The starting design is a 64-residue minibinder that lays its first two helices, and the loop between them, against an Asp23/Gls24 family envelope stress response protein from Mitsuokella.

Target sequence: MDAIRDLVNRTVGLIGGVRDTKSHITMQKAKDGAAISVSLRLIIGQEKNVAALSETVSARVREQLAQTLGLTDVPIYVKIVGITDAAPIRKHRVV

Starting binder: SIRKVIRFLRENPGELEFILAVAGILIKREFGHRAKHLFRELKRAVKRGDVDEAIRVLERIAAQ

Folding the sequences together gives this model.
């Protein structure tokens, strides 16, 4: 499960306005097959349009799952759990 | 497609249970009931933790 969570976290982390992500992948045995869903808990920056950011996040995860695995009907649930005005943390300086 | 699932499993061999769930969805979508016996074989390989067997079964499913 770690590899797919890392994929989702990396995908979401590239989206402007997202400051932190925790993802949870649910796999349930359904009556007529398997069910997979993705739940995202986000901390975001100060955004003019939180709903648009949430939809962008959902669309990008859905796209990544389709490109990597061929999955096209995975429910993506997005919850904004915090908003911060802190500047994004840079991982690298200019070399 | 199933070939994408095979690639993901080769790169991430610890993801057998996730691969079983993904394959179940894709098989239902692409093949309906015609690959049921191969899906059953896949379930056995995953239950054993046998990544090489799981890949071989997935390759047979992709050849359908």
């Amino acid at each position: 499960m770690d590899a797919i969570r890392d994929l989702v976290n990396r995908t979401v982390g590239l989206i402007g306005g997202v400051r932190d992500t925790k993802s949870h992948i649910t796999m349930q045995k359904a009556k007529d097959g398997a069910a997979i869903s993705v739940s995202l808990r986000l901390i975001i920056g100060q955004e003019k349009n939180v709903a648009a950011l949430s939809e962008t996040v959902s669309a990008r995860v859905r796209e990544q799952l389709a490109q990597t695995l061929g999955l096209t009907d995975v429910p993506i649930y997005v919850k904004i759990v915090g908003i911060t005005d802190a500047a994004p943390i840079r991982k690298h300086r200019v070399v | 497609s199933i070939r994408k699932v095979i690639r993901f499993l080769r790169e991430n061999p610890g993801e057998l249970e996730f691969i079983l769930a993904v394959a179940g969805i894709l098989i239902k979508r692409e093949f309906g009931h015609r690959a049921k016996h191969l899906f059953r074989e896949l379930k056995r390989a995953v239950k054993r933790g046998d990544v090489d067997e799981a890949i071989r079964v997935l390759e047979r499913i992709a050849a359908q």

All structures and binding outcomes here are computed predictions, not laboratory measurements.

On the binder's first helix, Phe8 rests against target Ala3, Ile4, Thr68 and Leu69, while Lys4 hydrogen-bonds to the backbone of target Ala66 and Gln67. From the loop, Glu15 hydrogen-bonds to the backbone of target Met1, Asp2 and Ala3. The second helix presents Phe18, Ala21, Val22 and Ile25 to a nonpolar surface that includes target Met27, Ile36, Leu69 and Leu71. Further along, binder Lys28 forms a salt bridge with target Asp32, and binder Arg29 hydrogen-bonds to target Thr72.

## Step 1: Val22→Trp

The Val22→Trp mutation is classed, by prediction, as strongly affinity-reducing. Valine on the second helix sits against target Leu71, whereas the tryptophan variant has no reliably modelled bound position. The bulky indole probably cannot fit where the small branched side chain does. The starting design remains the parent sequence, on which the next mutation is made.

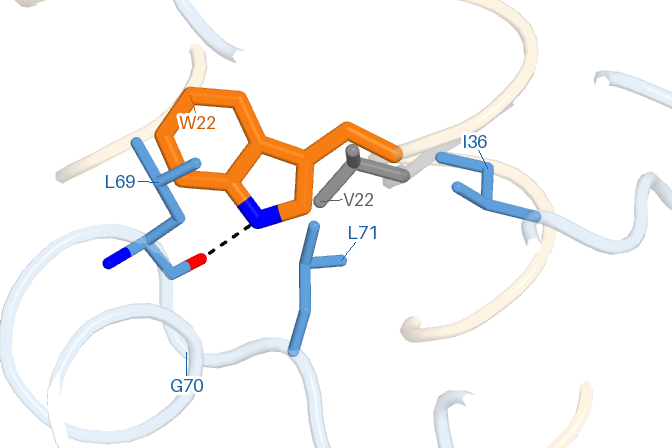
Binder Val22→Trp near target Ile36, Leu69 and Leu71, with the old side chain gray, the new one orange and target residues blue. Only one of the repeated predictions is pictured each time, with dashes for its possible hydrogen bonds; the text counts only contacts that most of the models share.

## Step 2: Ala21→Val

Predicted binding by the Ala21→Val variant surpasses that of the parent sequence. Both side chains meet Met27 and Ile36 on the target's strands, and valine's extra methyl groups may fill the space more fully. Binder Ile25 also gains contact with target Ala35, although Lys28 loses its salt bridge to target Asp32. Val21 is carried forward.

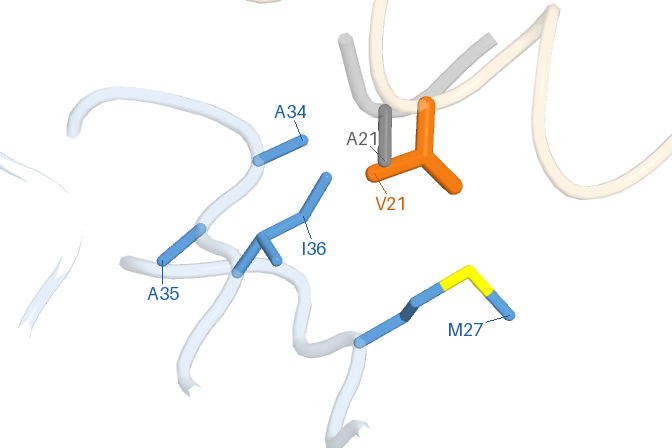
Binder Ala21→Val beside target Met27, Ala34, Ala35 and Ile36.

## Step 3: Val5→Pro/Gly24→Ala

Following Val5→Pro/Gly24→Ala, modelled binding to the target is greatly enhanced. On the first helix, Val5 only grazes target Leu69, whereas proline settles against it. On the second, Gly24 has no lasting partner, and alanine brushes target Ala34. Binder Val21 now also reaches target Lys29, and Val22 reaches target Leu69.

Proline may seat the first helix more closely, and alanine, which favors helices more than glycine does, may steady the second. Their contributions cannot be separated, and both join the parent sequence.

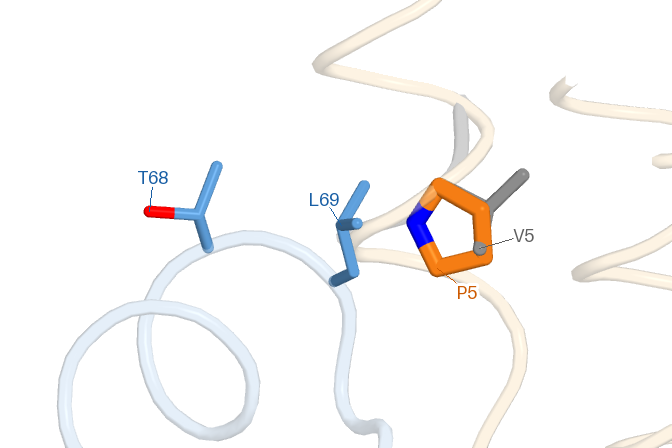
Binder Val5→Pro beside target Thr68 and Leu69.

## Step 4: Phe8→Val

The Phe8→Val variant is predicted to bind about as tightly as the parent sequence. The ring spans target Ala3, Ile4, Thr68 and Leu69, of which valine keeps only Leu69. Adjustments elsewhere may compensate: binder Glu17 meets target Met27, Val22 meets target Ile36, and the Lys4 hydrogen bond moves from the backbone of target Ala66 to that of Gln67. Phe8 is retained.

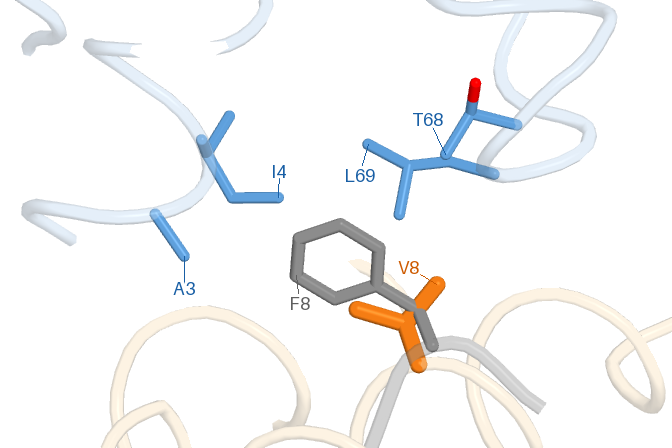
Binder Phe8→Val with target Ala3, Ile4, Thr68 and Leu69.

## Step 5: Leu20→Lys

The Leu20→Lys variant's affinity is estimated to be higher than that of the parent sequence. Leucine on the second helix only skims target Lys29, lysine makes no persistent contact, and binder Val21 loses its own contact with that target residue. The contacts do not explain the gain, though a charged side chain may suit this peripheral site better than a greasy one. Lys20 is carried forward.

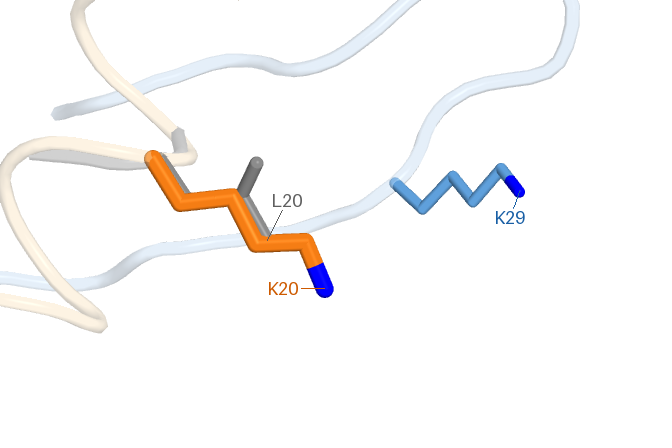
Binder Leu20→Lys near target Lys29.

## Step 6: Val21→Leu

Val21→Leu is classed as affinity-reducing in the prediction. Valine touches both Met27 and Ile36 of the target, but leucine touches only Met27, and binder Phe18 loses Ile36 as well. The longer side chain may prop the helix away from the strand, a cost apparently not repaid by a new hydrogen bond from binder Arg29 to the backbone of target Thr72. Val21 stays.

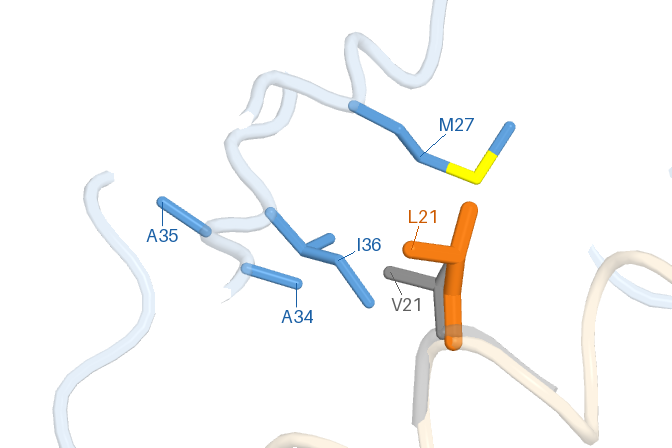
Binder Val21→Leu beside target Met27, Ala34, Ala35 and Ile36.

## Step 7: Ala24→Met

Computed binding by the Ala24→Met variant resembles that of the parent sequence. Alanine's glancing contact with target Ala34 gives way to methionine lying against target Lys29. This position seems to have room for a long, flexible side chain without profiting from it, and Ala24 is kept.

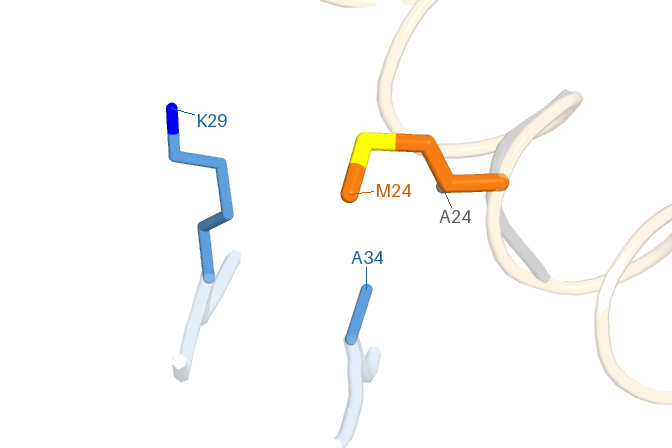
Binder Ala24→Met with target Lys29 and Ala34.

## Step 8: Arg7→Gln/Val22→Met

Following Arg7→Gln/Val22→Met, predicted binding is sharply reduced. In the parent sequence, Arg7 on the first helix has no stable target partner, while Val22 nestles against target Leu69 and Leu71. The variant yields no trustworthy complex. Crowding at position 22 would agree with the tryptophan result, but an effect of Gln7 cannot be excluded. Neither mutation is kept.

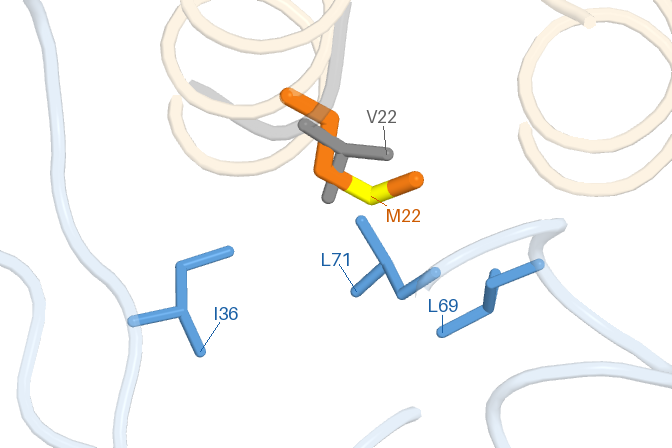
Binder Val22→Met near target Ile36, Leu69 and Leu71.

## Step 9: Phe8→Asp

The Phe8→Asp variant is expected to bind far less tightly than the parent sequence. With aspartate replacing the ring that covers target Ala3, Ile4, Thr68 and Leu69, the binder can no longer be placed with confidence. Since valine is tolerated here, the likely trouble is less the loss of size than the cost of stripping water from a charge on a largely nonpolar patch. Phe8 remains.

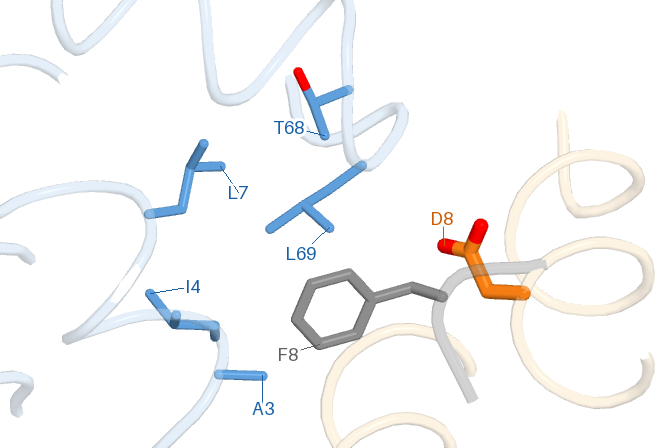
Binder Phe8→Asp with target Ala3, Ile4, Leu7, Thr68 and Leu69.

## Step 10: Phe18→Tyr/Val21→Ile

The affinity of Phe18→Tyr/Val21→Ile is estimated to be far below that of the parent sequence. Phe18 bridges target Met1, Ile4, Met27, Ile36 and Leu69, whereas tyrosine keeps only the methionines. Ile21 holds target Met27 but loses Ile36, as leucine does. A hydroxyl in nonpolar surroundings, excess bulk at position 21, or both could be responsible. The pair is discarded.

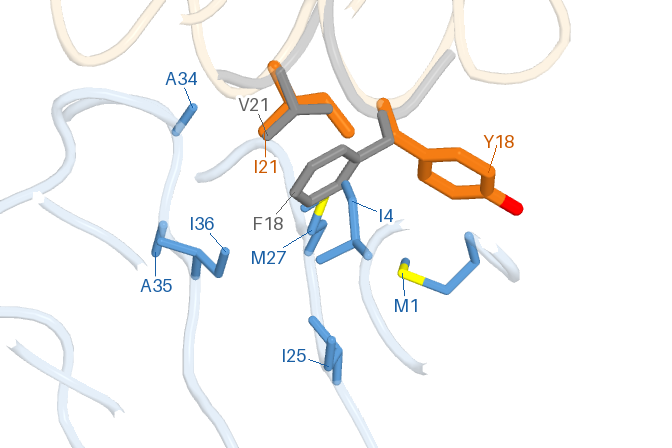
Binder Phe18→Tyr/Val21→Ile among target residues including Met1, Ile4, Met27 and Ile36.

## Step 11: Val21→Ala

The reversion Val21→Ala is predicted to be affinity-neutral. Alanine preserves the contacts with target Met27 and Ile36, while binder Ala24 gains target Gly33 and binder Ile25 loses target Ala35. Valine's advantage in step 2 thus appears to depend on the surrounding sequence, which has since changed at positions 5, 20 and 24. The parent sequence keeps Val21.

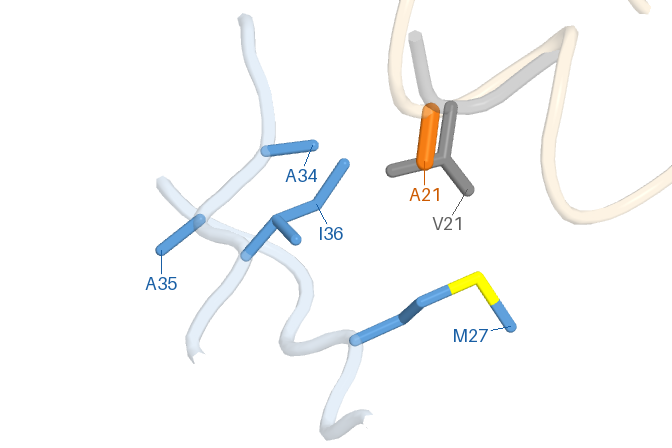
Binder Val21→Ala beside target Met27, Ala34, Ala35 and Ile36.

## Step 12: Arg10→Lys

Modelled binding by the Arg10→Lys variant is much like that of the parent sequence. Neither side chain engages the target consistently, and both are positively charged, so the interface presumably registers little difference. Arg10 is retained.

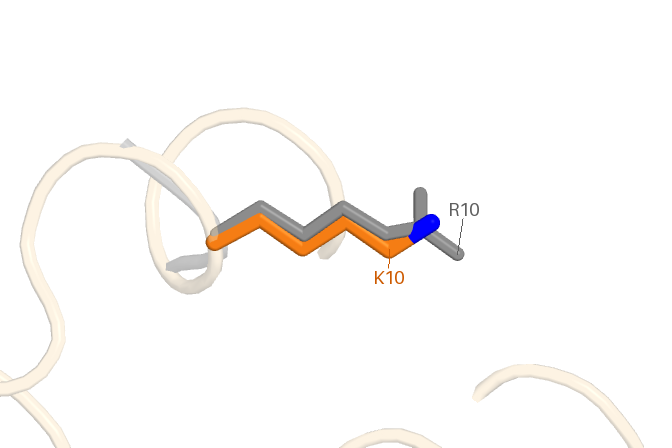
Binder Arg10→Lys, with no target residue near enough to be drawn.

## Step 13: Glu15→Phe/Phe18→Arg

Following Glu15→Phe/Phe18→Arg, computed binding falls steeply. Phe15 lies against target Ala3, Ile4 and Leu69 but cannot reproduce glutamate's hydrogen bonds to the backbone at the start of the target chain. Arg18 forms a salt bridge with target Asp2 and touches target Ile4, Ile25 and Met27, giving up Met1, Ile36 and Leu69.

Nearby, binder Phe8 trades target Ile4 for Leu7, Asn12 loses target Ala3, and Val22 loses target Leu69. The new contacts seem a poor substitute for the original arrangement of polar and nonpolar groups, though neither mutation can be blamed alone. Both are dropped.

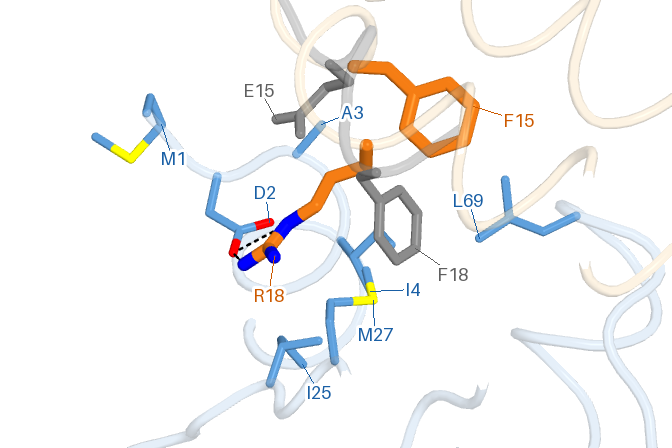
Binder Glu15→Phe/Phe18→Arg with target Met1, Asp2, Ala3, Ile4, Ile25, Met27 and Leu69.

## Step 14: Leu26→Pro

The Leu26→Pro variant is predicted to bind much more weakly than the parent sequence. Leucine leans on target Leu71; with proline, no dependable binding geometry emerges. Proline lacks a backbone amide hydrogen and probably distorts the second helix. Pro5, by contrast, lies near the start of its helix, where proline is more easily accommodated. Leu26 stays.

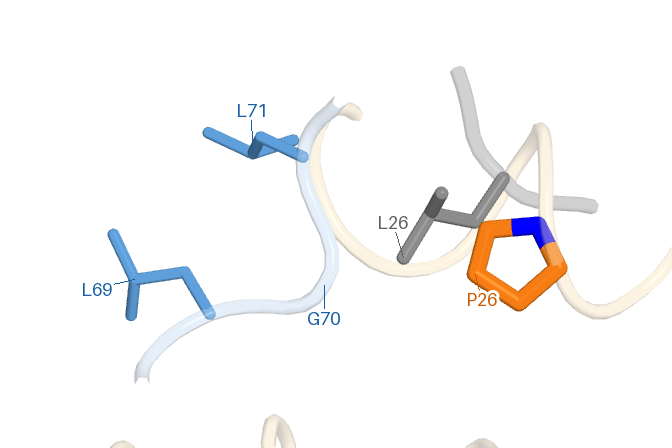
Binder Leu26→Pro near target Leu69, Gly70 and Leu71.

## Step 15: Ile25→Lys/Lys28→Arg

The estimated affinity of Ile25→Lys/Lys28→Arg is lower than that of the parent sequence. Binder Ile25 covers target Ala34, Ala35, Ile36 and Leu71, and lysine retains only Leu71. Arg28 hydrogen-bonds to the backbone of target Asp32, just as Lys28 does. Binder Phe18 loses target Ile36, Val22 loses target Leu69, and Leu26 slips from target Leu71 to Gly70. Lost nonpolar packing at position 25 is the likelier cause, although it is not isolated here. Neither mutation is adopted.

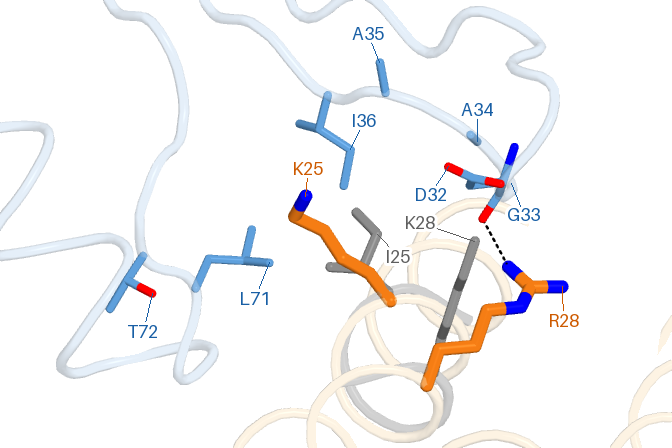
Binder Ile25→Lys/Lys28→Arg with target Asp32 through Ile36, Leu71 and Thr72.

## Step 16: Ile25→Ala

Ile25→Ala is classed, by prediction, as affinity-reducing. Isoleucine's reach from the target strand to Leu71 shrinks to a faint touch on target Ala35. Binder Val21 picks up Ala35, but Lys28 loses its hydrogen bond to the backbone of target Asp32. As no charge is introduced, the result suggests that isoleucine's nonpolar bulk itself matters. Ile25 is kept.

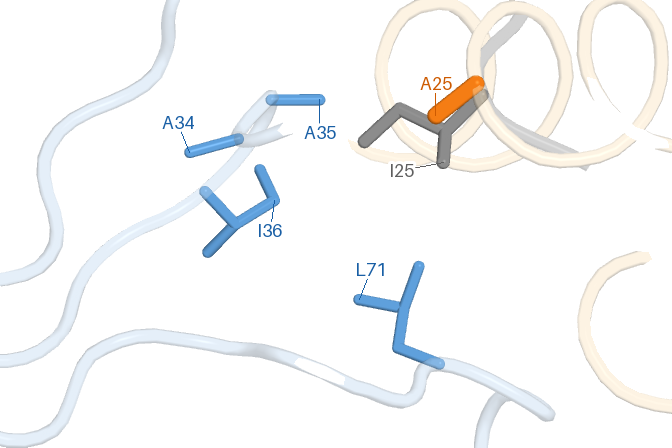
Binder Ile25→Ala beside target Ala34, Ala35, Ile36 and Leu71.

## The resulting design

The best design carries Val5→Pro/Leu20→Lys/Ala21→Val/Gly24→Ala. It is predicted to bind far better than the starting design, and its interface is modelled with confidence.

Final binder: SIRKPIRFLRENPGELEFIKVVAAILIKREFGHRAKHLFRELKRAVKRGDVDEAIRVLERIAAQ

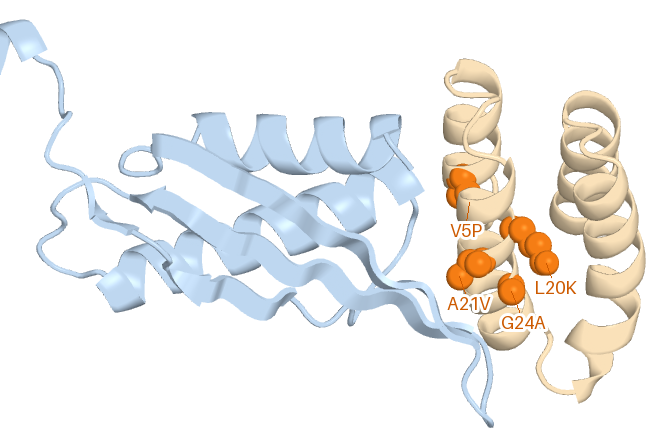
The whole final complex, with the target pale blue, the binder pale orange and side chains that differ from the start as orange spheres.

## What this target wants

The predictions favor a closely fitted nonpolar face on the binder's second helix, laid across target Met27, Ile36, Leu69 and Leu71. Phe18 spans the target's helices and strands, Val22 and Leu26 meet target Leu71, and position 25 does better with isoleucine than with alanine. Position 21 suits a small side chain, valine or alanine. On the first helix, position 8 accepts either phenylalanine or valine, both nonpolar.

Around this core, binder Lys4, Glu15, Lys28 and Arg29 supply hydrogen bonds, though none is tested alone. Pro5 and Ala24 are favored as a pair, and lysine is preferred to leucine at the peripheral position 20.

The predictions argue against side chains larger than valine at positions 21 and 22, aspartate at position 8, and proline within the second helix at position 26. Variants with a more polar residue at 18 or a charge at 25 also fare poorly, though each carries a second mutation, so the safer choice is to keep the core nonpolar and leave charges at the rim.